# A nanobody against a halobacterial YcfA family protein

A tryptophan, with its broad indole ring and hydrogen-bonding NH, stands out on one helix of the target, a YcfA family protein from Halobacteria. Around it lie other helical residues and several loops, and a 125-residue nanobody meets this surface mainly through its three complementarity-determining regions (CDRs). All structures and changes in binding described here are computed, and none is measured.

Target sequence: MGRRRYSGEDVRKVLVNHGPFYVDRIRGDHYILRWEPPADHDSSSRTVPVPDHDDLSTGTLRAIGEQAGMKDFQAFLDWLDRNS

Starting nanobody: EVQLQASGGGFVQPGGSLRLSCAASGYLSSIDAVGWFRQAPGKEREFVSAIHILIDSDTYYADSVKGRFTISRDNSKNTVYLQMNSLRAEDTATYYCAPLNSPKRLGKTSYYGYWGQGTQVTVSS

Backbone model:
């Protein structure tokens, strides 16, 4: 059974526990997640603000997925469902 | 459950290239990452490279292969690839691929369970 609603806490925990991100800092009601690629990697670092809200909008989820480096939005949601 | 099968090994001269494939029996998106490992006779199995299935550019390499090997994925084909260039005699080994659901533990062979069959790469003059 797939989930239709996602909290910022769920998203943050999946990105940290099942992705390469760490919590860099908290800024207001947002957790600022960050990934720094290894030295000599041909990629820029990523910063992903995740609102600390109980029910993130679809637009917010899309923005988070894109900022995290995931182009397939449905795969991102499936990943959240599998790991929340 | 995803099962992974390594293939594409063979015989090659030093300086040559090979591309290994790691084909999944199910959706790659059901796991977090795929790791490549190798084991030469009489040696411990060692980490080679790893890739996250969803997060672009989230790739890792052992120091011994950086700049020579490139890991990639094609999720539409449920396959991860290891492009091996500038091969050396010390790259001779059986190569294995294995799934991981916690990419921050990459490079730790004790966290991979069943290894399945590998594919032999032999680099000789």
């Amino acid at each position: 059974m797939g989930r239709r609603r996602y909290s910022g806490e769920d998203v943050r925990k999946v990105l940290v526990n099942h992705g390469p991100f760490y919590v860099d800092r908290i800024r207001g009601d947002h957790y600022i997640l960050r990934w720094e690629p290894p030295a000599d990697h041909d990629s820029s670092s990523r910063t992903v603000p995740v609102p600390d809200h109980d029910d993130l909008s679809t637009g917010t989820l899309r923005a988070i997925g894109e900022q995290a480096g995931m182009k397939d939005f449905q795969a991102f949601l499936d990943w959240l469902d599998r790991n929340s | 459950e995803v099962q992974l099968q390594a293939s594409g090994g063979g015989f090659v001269q030093p300086g040559g290239s090979l591309r290994l494939s790691c084909a999944a029996s199910g959706y790659l998106s059901s796991i977090d990452a795929v790791g490549w490992f190798r084991q030469a006779p009489g040696k411990e199995r060692e980490f080679v490279s790893a890739i996250h299935i969803l997060i672009d550019s989230d790739t890792y390499y052992a120091d011994s292969v950086k700049g020579r090997f490139t890991i990639s994925r094609d999720n539409s084909k449920n396959t991860v690839y290891l492009q091996m260039n500038s091969l050396r005699a010390e790259d001779t080994a059986t190569y294995y691929c294995a799934p991981l659901n916690s990419p921050k533990r990459l490079g730790k062979t004790s966290y991979y369970g069943y290894w399945g069959q590998g594919t032999q790469v032999t680099v000789s003059s």

Numbering runs sequentially along each chain and follows no antibody scheme. Every replacement is in the nanobody, and each variant is made from and compared with the parent, the best design up to that point.

## His52→Ser

With His52→Ser in CDR2, predicted affinity falls far below the parent's. The histidine hydrogen-bonds to the backbone of target His18 and rests against the tryptophan, target Trp79. Serine is probably too short to do both, although the variant yields no reliable pose in which to check. His52 stays.

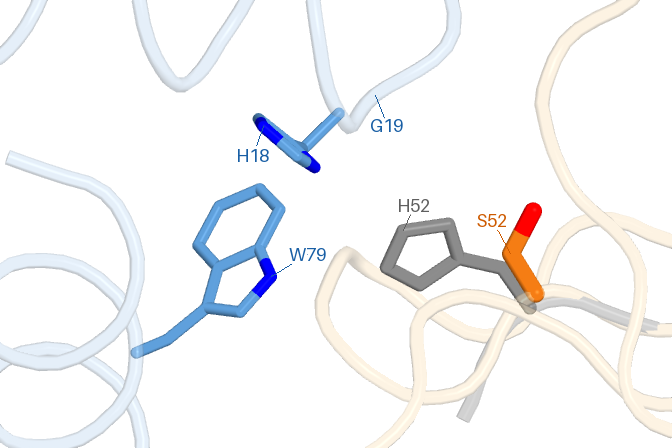
His52→Ser, laid onto the parent's pose near target His18, Gly19 and Trp79, with the old side chain gray, the new one orange and target residues blue. The close-ups each come from a single predicted structure, whose polar contacts are dashed; the text counts only contacts that most of the models share.

## Ile55→Tyr

Modelled binding after Ile55→Tyr is greatly reduced. In the parent, this CDR2 isoleucine lies against target Pro20 and Met70, a nonpolar surface suited to an aliphatic side chain. The variant cannot be placed with confidence, so poor accommodation of the phenol ring is only an inference. The parent is retained.

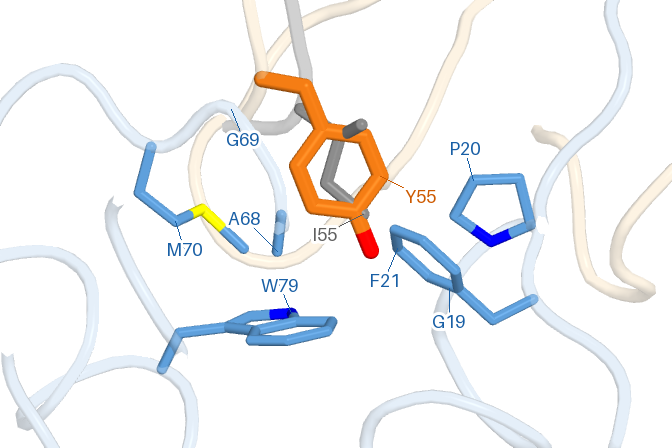
Ile55→Tyr, with target residues including Pro20, Met70 and Trp79.

## Asp58→Val

The Asp58→Val change is predicted to help binding greatly. The CDR2 aspartate sets a charge against the nonpolar ring of target Pro20, whereas valine contacts both Pro20 and target Trp35. The better hydrophobic match seems to outweigh a lost hydrogen bond between nanobody Ser57 and target Ser43. This variant becomes the parent.

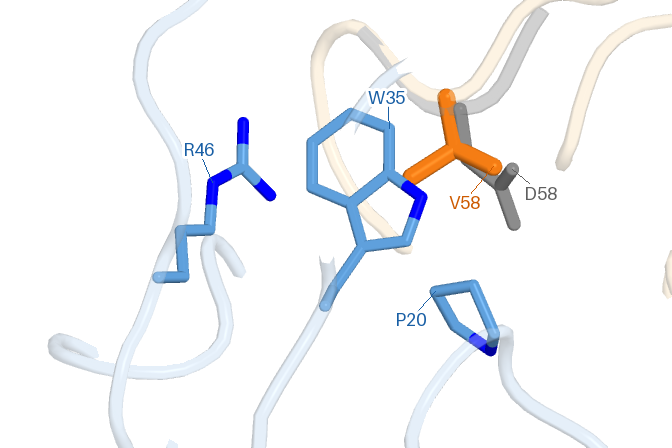
Asp58→Val beside target Pro20, Trp35 and Arg46.

## Asp32→Val, Ile55→Leu, Ser102→Ala and Pro103→Phe

With these four replacements, the nanobody's hold is expected to loosen. In CDR1, Val32 still touches target His18 but cannot make the aspartate's hydrogen bonds to His18 and Trp79. In CDR3, Ala102 gives up a hydrogen bond to the backbone of target Asn17, and Phe103 meets target Pro20 instead of Gly19. Leu55 keeps target Trp79 and trades Met70 for Pro20 and Ala68. The lost polar bonds may be the cost, but no single replacement can be blamed, and the set is dropped.

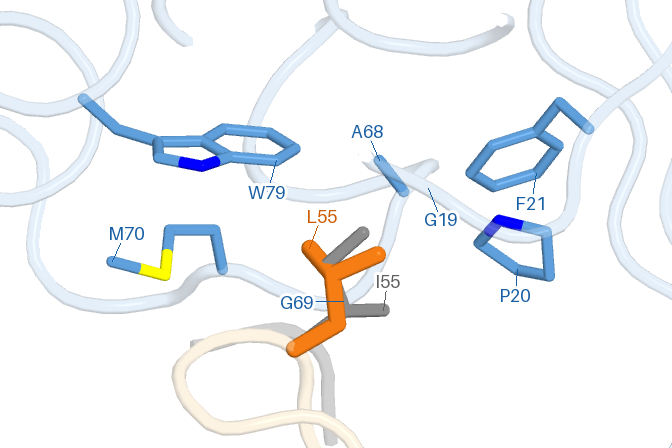
Ile55→Leu, with target residues including Pro20, Ala68, Met70 and Trp79.

## Leu54→Ile and Asn101→Ser

Leu54→Ile with Asn101→Ser gives a likely better binder than the parent, by prediction. Leu54 contacts target Met70 and Trp79, while the β-branched isoleucine lies along the helix at Ala75, Phe76 and Trp79. Ser101 only grazes target His18, to which Asn101 makes a backbone hydrogen bond.

Nanobody Asp32 also changes partners. It leaves target His18 and exchanges its hydrogen bond to Trp79 for packing, while gaining a salt bridge with Arg82 and a hydrogen bond to Asn83. A closer fit to the helix may explain the gain, and both replacements are carried forward.

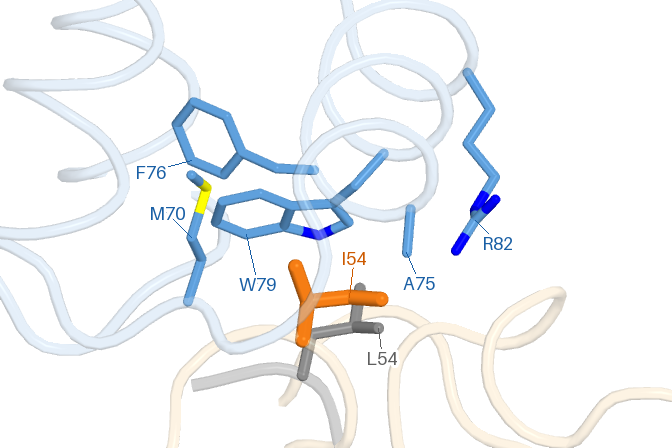
Leu54→Ile among target Met70, Ala75, Phe76, Trp79 and Arg82.

## Asp32→Gln and His52→Asp

For Asp32→Gln with His52→Asp, computed affinity drops sharply, and no dependable pose emerges. Glutamine lacks the charge for a salt bridge with target Arg82, and aspartate puts a carboxylate where a ring meets target Trp79. Either could be responsible, and neither is kept.

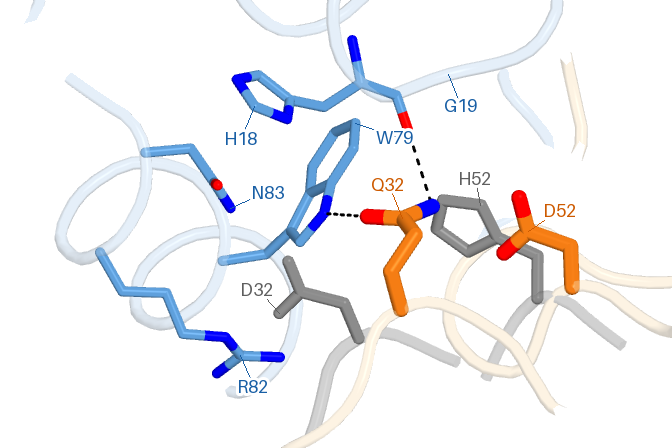
Asp32→Gln and His52→Asp, with target residues including His18, Trp79, Arg82 and Asn83.

## Ser102→Asn

Binding after Ser102→Asn is essentially unchanged in the prediction. Serine now only brushes target Asn17 and His18, whereas asparagine hydrogen-bonds to the Asn17 backbone. A salt bridge also appears between nanobody Asp56 and target Lys71. Such polar bonds may only repay the cost of displacing water, and the parent stands.

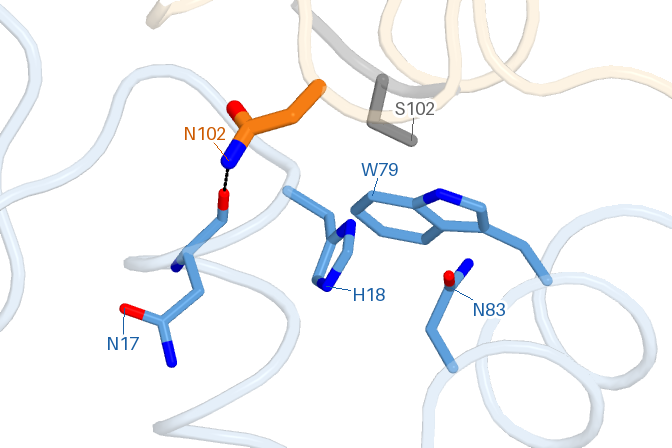
Ser102→Asn near target Asn17, His18, Trp79 and Asn83.

## His52→Leu

The His52→Leu change is predicted to hurt binding badly. Leucine loses both the hydrogen bond to the target His18 backbone and the contact with Trp79, and merely skims Pro20. Nanobody Ser29 and Asp32 lose hydrogen bonds to target Arg82 and Asn83, respectively, and new packing elsewhere, including against target Met70, does not compensate. Taken with the serine result, this suggests that the site needs histidine's combination of a flat ring and a polar nitrogen. His52 is retained.

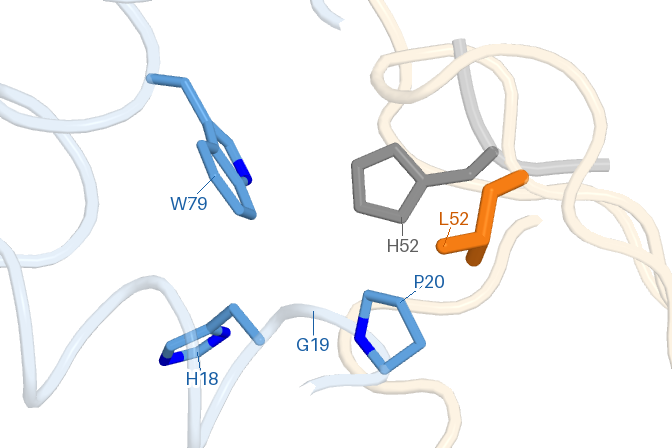
His52→Leu beside target His18, Gly19, Pro20 and Trp79.

## Asp56→Asn and Lys104→Asp

When Asp56→Asn and Lys104→Asp are both present, the modelled hold loosens greatly. Asn56 preserves the main-chain hydrogen bonds to target Arg46 and Gly69 and adds contacts with Gly69, but leaves Lys71. In CDR3, Lys104 hydrogen-bonds to the backbone of target Val16 and Phe21, while Asp104 finds no lasting partner. Nanobody Asp32 also shifts from target Trp79 and Asn83 back to His18. A carboxylate may be unwelcome near backbone carbonyls, but the two effects cannot be separated, and both replacements are discarded.

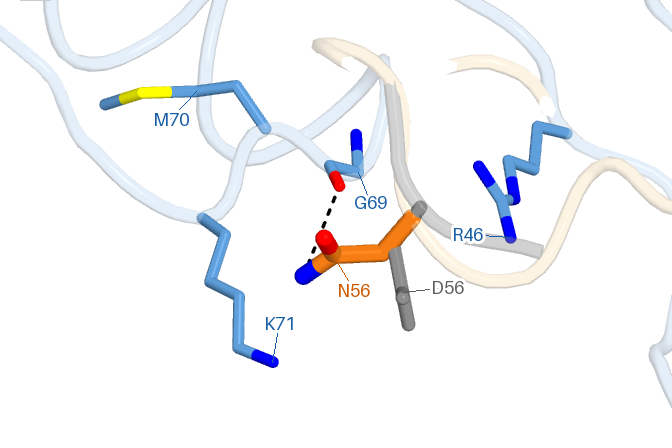
Asp56→Asn near target Arg46, Gly69, Met70 and Lys71.

## Lys104→Ala

Lys104→Ala gives a binder predicted to be on par with the parent. Alanine forfeits the hydrogen bonds to target Val16 and Phe21 and has only slight contact with Asn17 and Gly19. Those bonds therefore seem dispensable, and the preceding loss more likely reflects the introduced aspartate, Asn56, or both. The parent keeps its lysine.

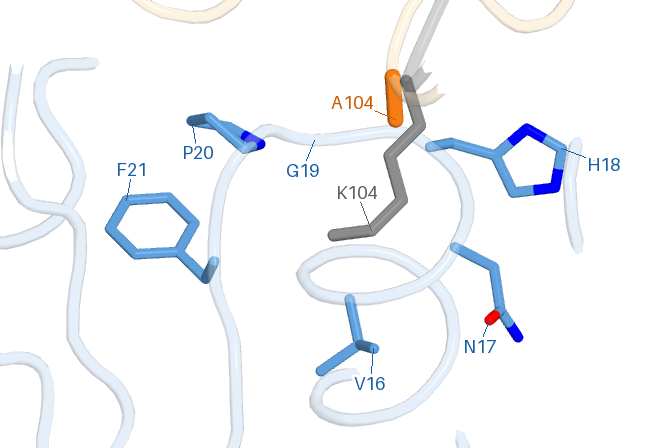
Lys104→Ala beside the target stretch from Val16 to Phe21.

## Ile55→Leu, Asp56→Glu, Ser57→Asn and Tyr111→Ser

With these replacements, predicted affinity rises above the parent's. Leu55 keeps the isoleucine's contacts with target Ala68 and Trp79 and exchanges Phe76 for Met70. Glu56 reproduces the aspartate's contacts, and Asn57 retains a backbone hydrogen bond to target His41 but loses the bond to Ser43. Position 111 has no steady target contact as either residue. These small shifts do not explain the gain, and all four replacements pass into the new parent.

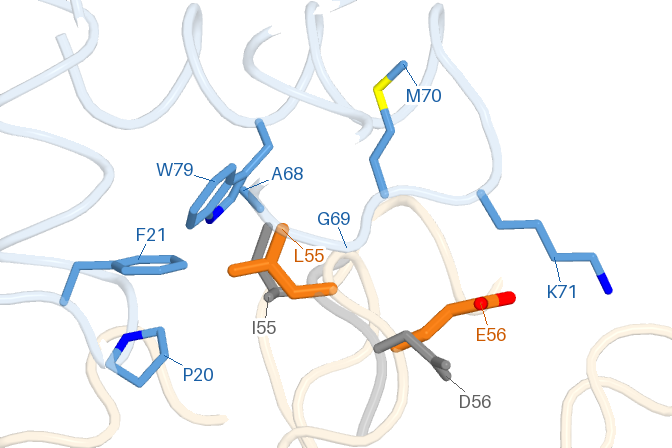
Ile55→Leu and Asp56→Glu, with target residues including Ala68, Gly69, Met70, Lys71 and Trp79.

## Glu56→Trp and Asn57→Glu

Computed binding after Glu56→Trp and Asn57→Glu is about the same. Tryptophan maintains the main-chain bonds to target Arg46 and Gly69 and still leans on Lys71. Glu57 loses the backbone bond to target His41, while nanobody Leu55 gains contact with target Phe76. Position 56 appears to work largely through its backbone, which would explain its tolerance of so different a side chain. The parent is unchanged.

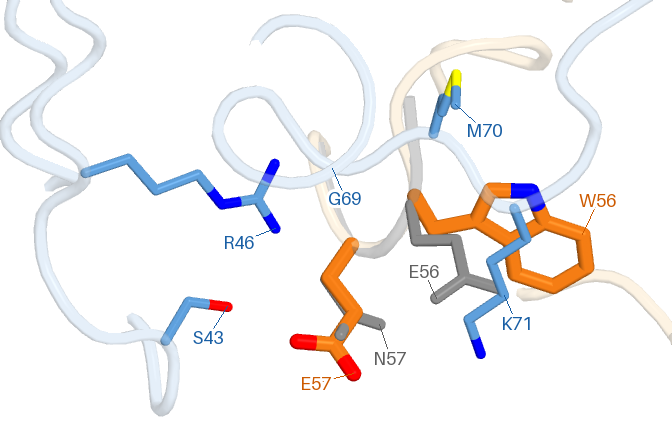
Glu56→Trp and Asn57→Glu, with target residues including Ser43, Arg46, Gly69 and Lys71.

## Ser101→Glu

The Ser101→Glu change is neutral for predicted binding. In this parent Ser101 makes a backbone hydrogen bond to target His18, and glutamate makes the same one. Nanobody Glu56 gains contact with target Gly69, but the new carboxylate finds no partner of its own. Ser101 remains.

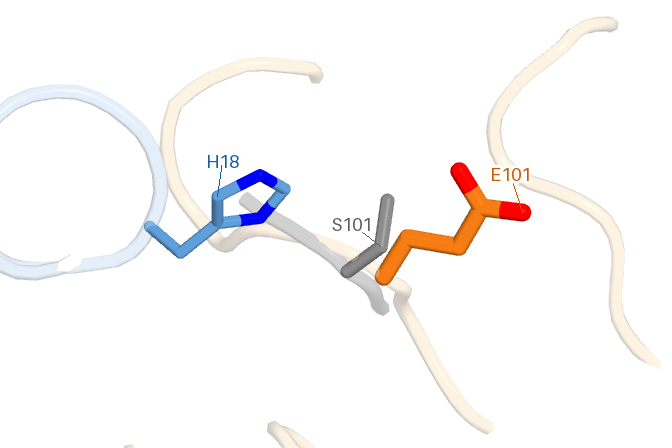
Ser101→Glu next to target His18.

## Asn57→Gly

With Asn57→Gly, the nanobody's grip is expected to hold steady. Glycine drops the backbone bond to target His41 and only grazes Trp35 and Arg46, while nanobody Glu56 forms a salt bridge with target Lys71. Either these changes offset each other or position 57 contributes little. Asn57 is kept.

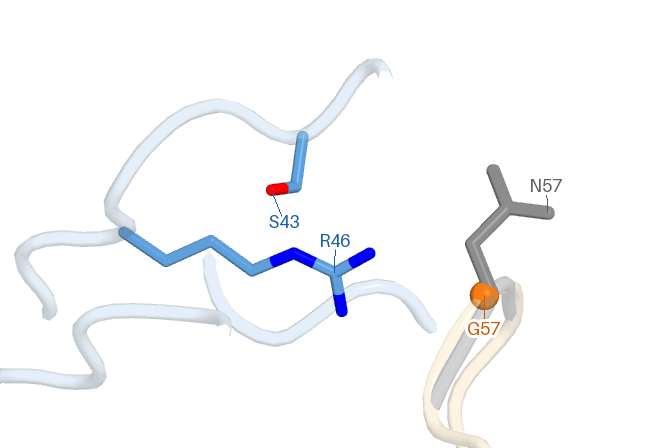
Asn57→Gly near target Ser43 and Arg46.

## Pro103→Ile

Pro103→Ile yields a likely better binder, according to the prediction. The proline rests against target His18, whereas isoleucine covers Gly19 and Pro20, and nanobody Lys104 gives up its own contact with Pro20. Elsewhere, nanobody Ile31 gains a backbone hydrogen bond to target Arg82, Asp32 a hydrogen bond to target Trp79, and Glu56 contact with target Gly69. Nonpolar cover over the loop may help seat the whole nanobody. This variant becomes the parent.

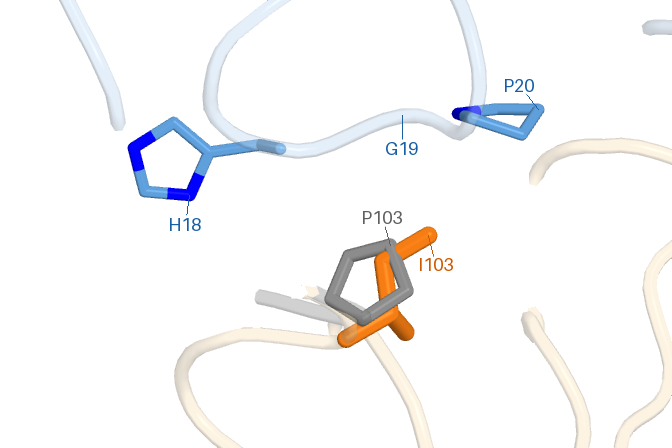
Pro103→Ile beside target His18, Gly19 and Pro20.

## Ile31→Asp

With Ile31→Asp in CDR1, predicted affinity decreases. An acid near target Arg82 might seem complementary, but Asp31 forms no salt bridge, loses the backbone bond to Arg82 and scarcely reaches Trp79. Its neighbour Asp32 loses both the Arg82 salt bridge and the bond to target Asn83. Adjacent carboxylates may disturb the loop, and Ile31 is retained.

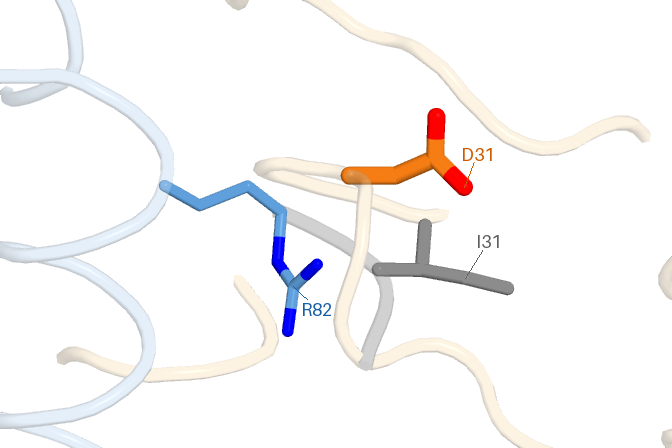
Ile31→Asp near target Arg82.

## Ser29→Leu, Ser30→Tyr, Thr59→Leu and Ile103→Gly

Modelled binding after these four replacements is much reduced. Leu29 keeps the backbone bond to target Arg82 and adds contact with Ala75, and Tyr30, like the serine, hardly touches Arg82. Leu59 exchanges a hydrogen bond to target His41 for packing. Gly103 uncovers target Gly19 and Pro20, and the three contacts gained elsewhere with Ile103 disappear. Glycine is thus a plausible cause, though it is not tested alone, and the parent stands.

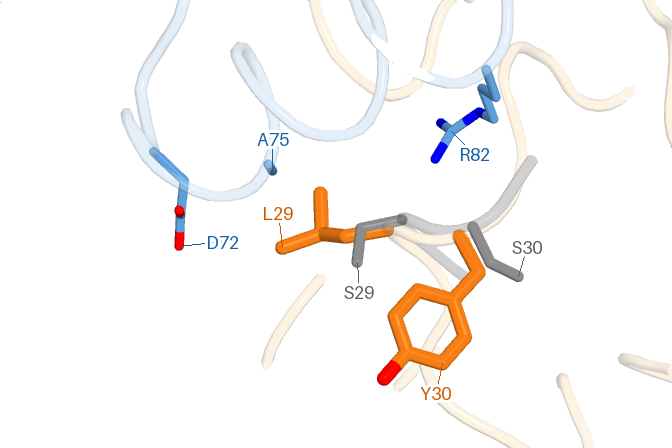
Ser29→Leu and Ser30→Tyr near target Asp72, Ala75 and Arg82.

## Ile54→Leu and Leu55→Phe

The combination of Ile54→Leu and Leu55→Phe is predicted to hurt binding severely. Leu54 turns from target Ala75 and Phe76 back to Met70, still touching Trp79. Phe55 extends beyond target Ala68 and Trp79 to Leu15, Gly19, Pro20, Phe21 and Met70, yet nanobody Asp32 loses its bond to target Asn83 and Glu56 its packing against Gly69. The ring may wedge into a space better suited to leucine, consistent with the tyrosine result, though Leu54 may share the blame. Neither is kept.

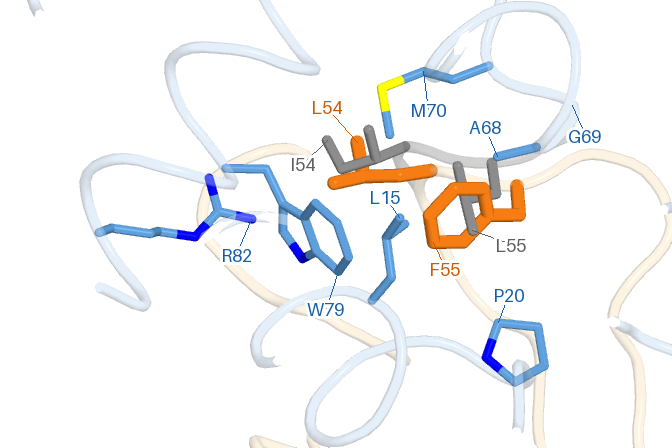
Ile54→Leu and Leu55→Phe, with target residues including Leu15, Pro20, Ala68, Met70 and Trp79.

## The resulting design

The best design is the Pro103→Ile variant, which also carries Leu54→Ile, Ile55→Leu, Asp56→Glu, Ser57→Asn, Asp58→Val, Asn101→Ser and Tyr111→Ser. It is predicted to bind far better than the starting nanobody, with a confidently modelled interface.

Final nanobody: EVQLQASGGGFVQPGGSLRLSCAASGYLSSIDAVGWFRQAPGKEREFVSAIHIILENVTYYADSVKGRFTISRDNSKNTVYLQMNSLRAEDTATYYCAPLSSIKRLGKTSSYGYWGQGTQVTVSS

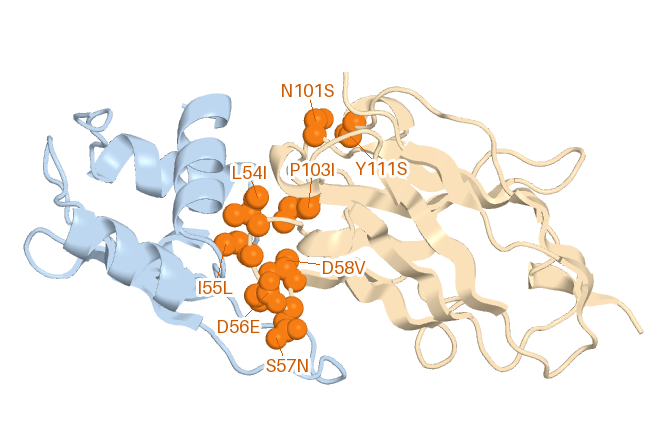
The final complex, with the target pale blue, the nanobody pale orange and side chains that differ from the start as orange spheres.

## What the target favors

The predictions favor a nanobody built around target Trp79. Nanobody His52 touches that ring while bonding to the target His18 backbone, and neither serine nor leucine can stand in for it. Nanobody Asp32 suits target Trp79, Arg82 and Asn83, supported by backbone bonds from Ser29 and Ile31 to Arg82.

Around this polar core, medium-sized aliphatic side chains are favored. The clearest cases are Val58 against target Pro20 and Trp35, and Ile103 over target Gly19 and Pro20. Ile54 and Leu55 suit the nonpolar patch of target Ala68, Ala75, Phe76 and Trp79, though each arrives with other replacements. Nanobody position 56 contributes mainly backbone bonds, and positions 57, 101, 102 and 104 tolerate at least some change.

The predictions argue against aspartate at nanobody positions 31 and 58 and aromatic rings at 55, and less certainly against glycine at 103 and aspartate at 104. They reward side chains that fit while preserving the bonds to the Trp79 helix, and a longer list of contacts is not enough by itself.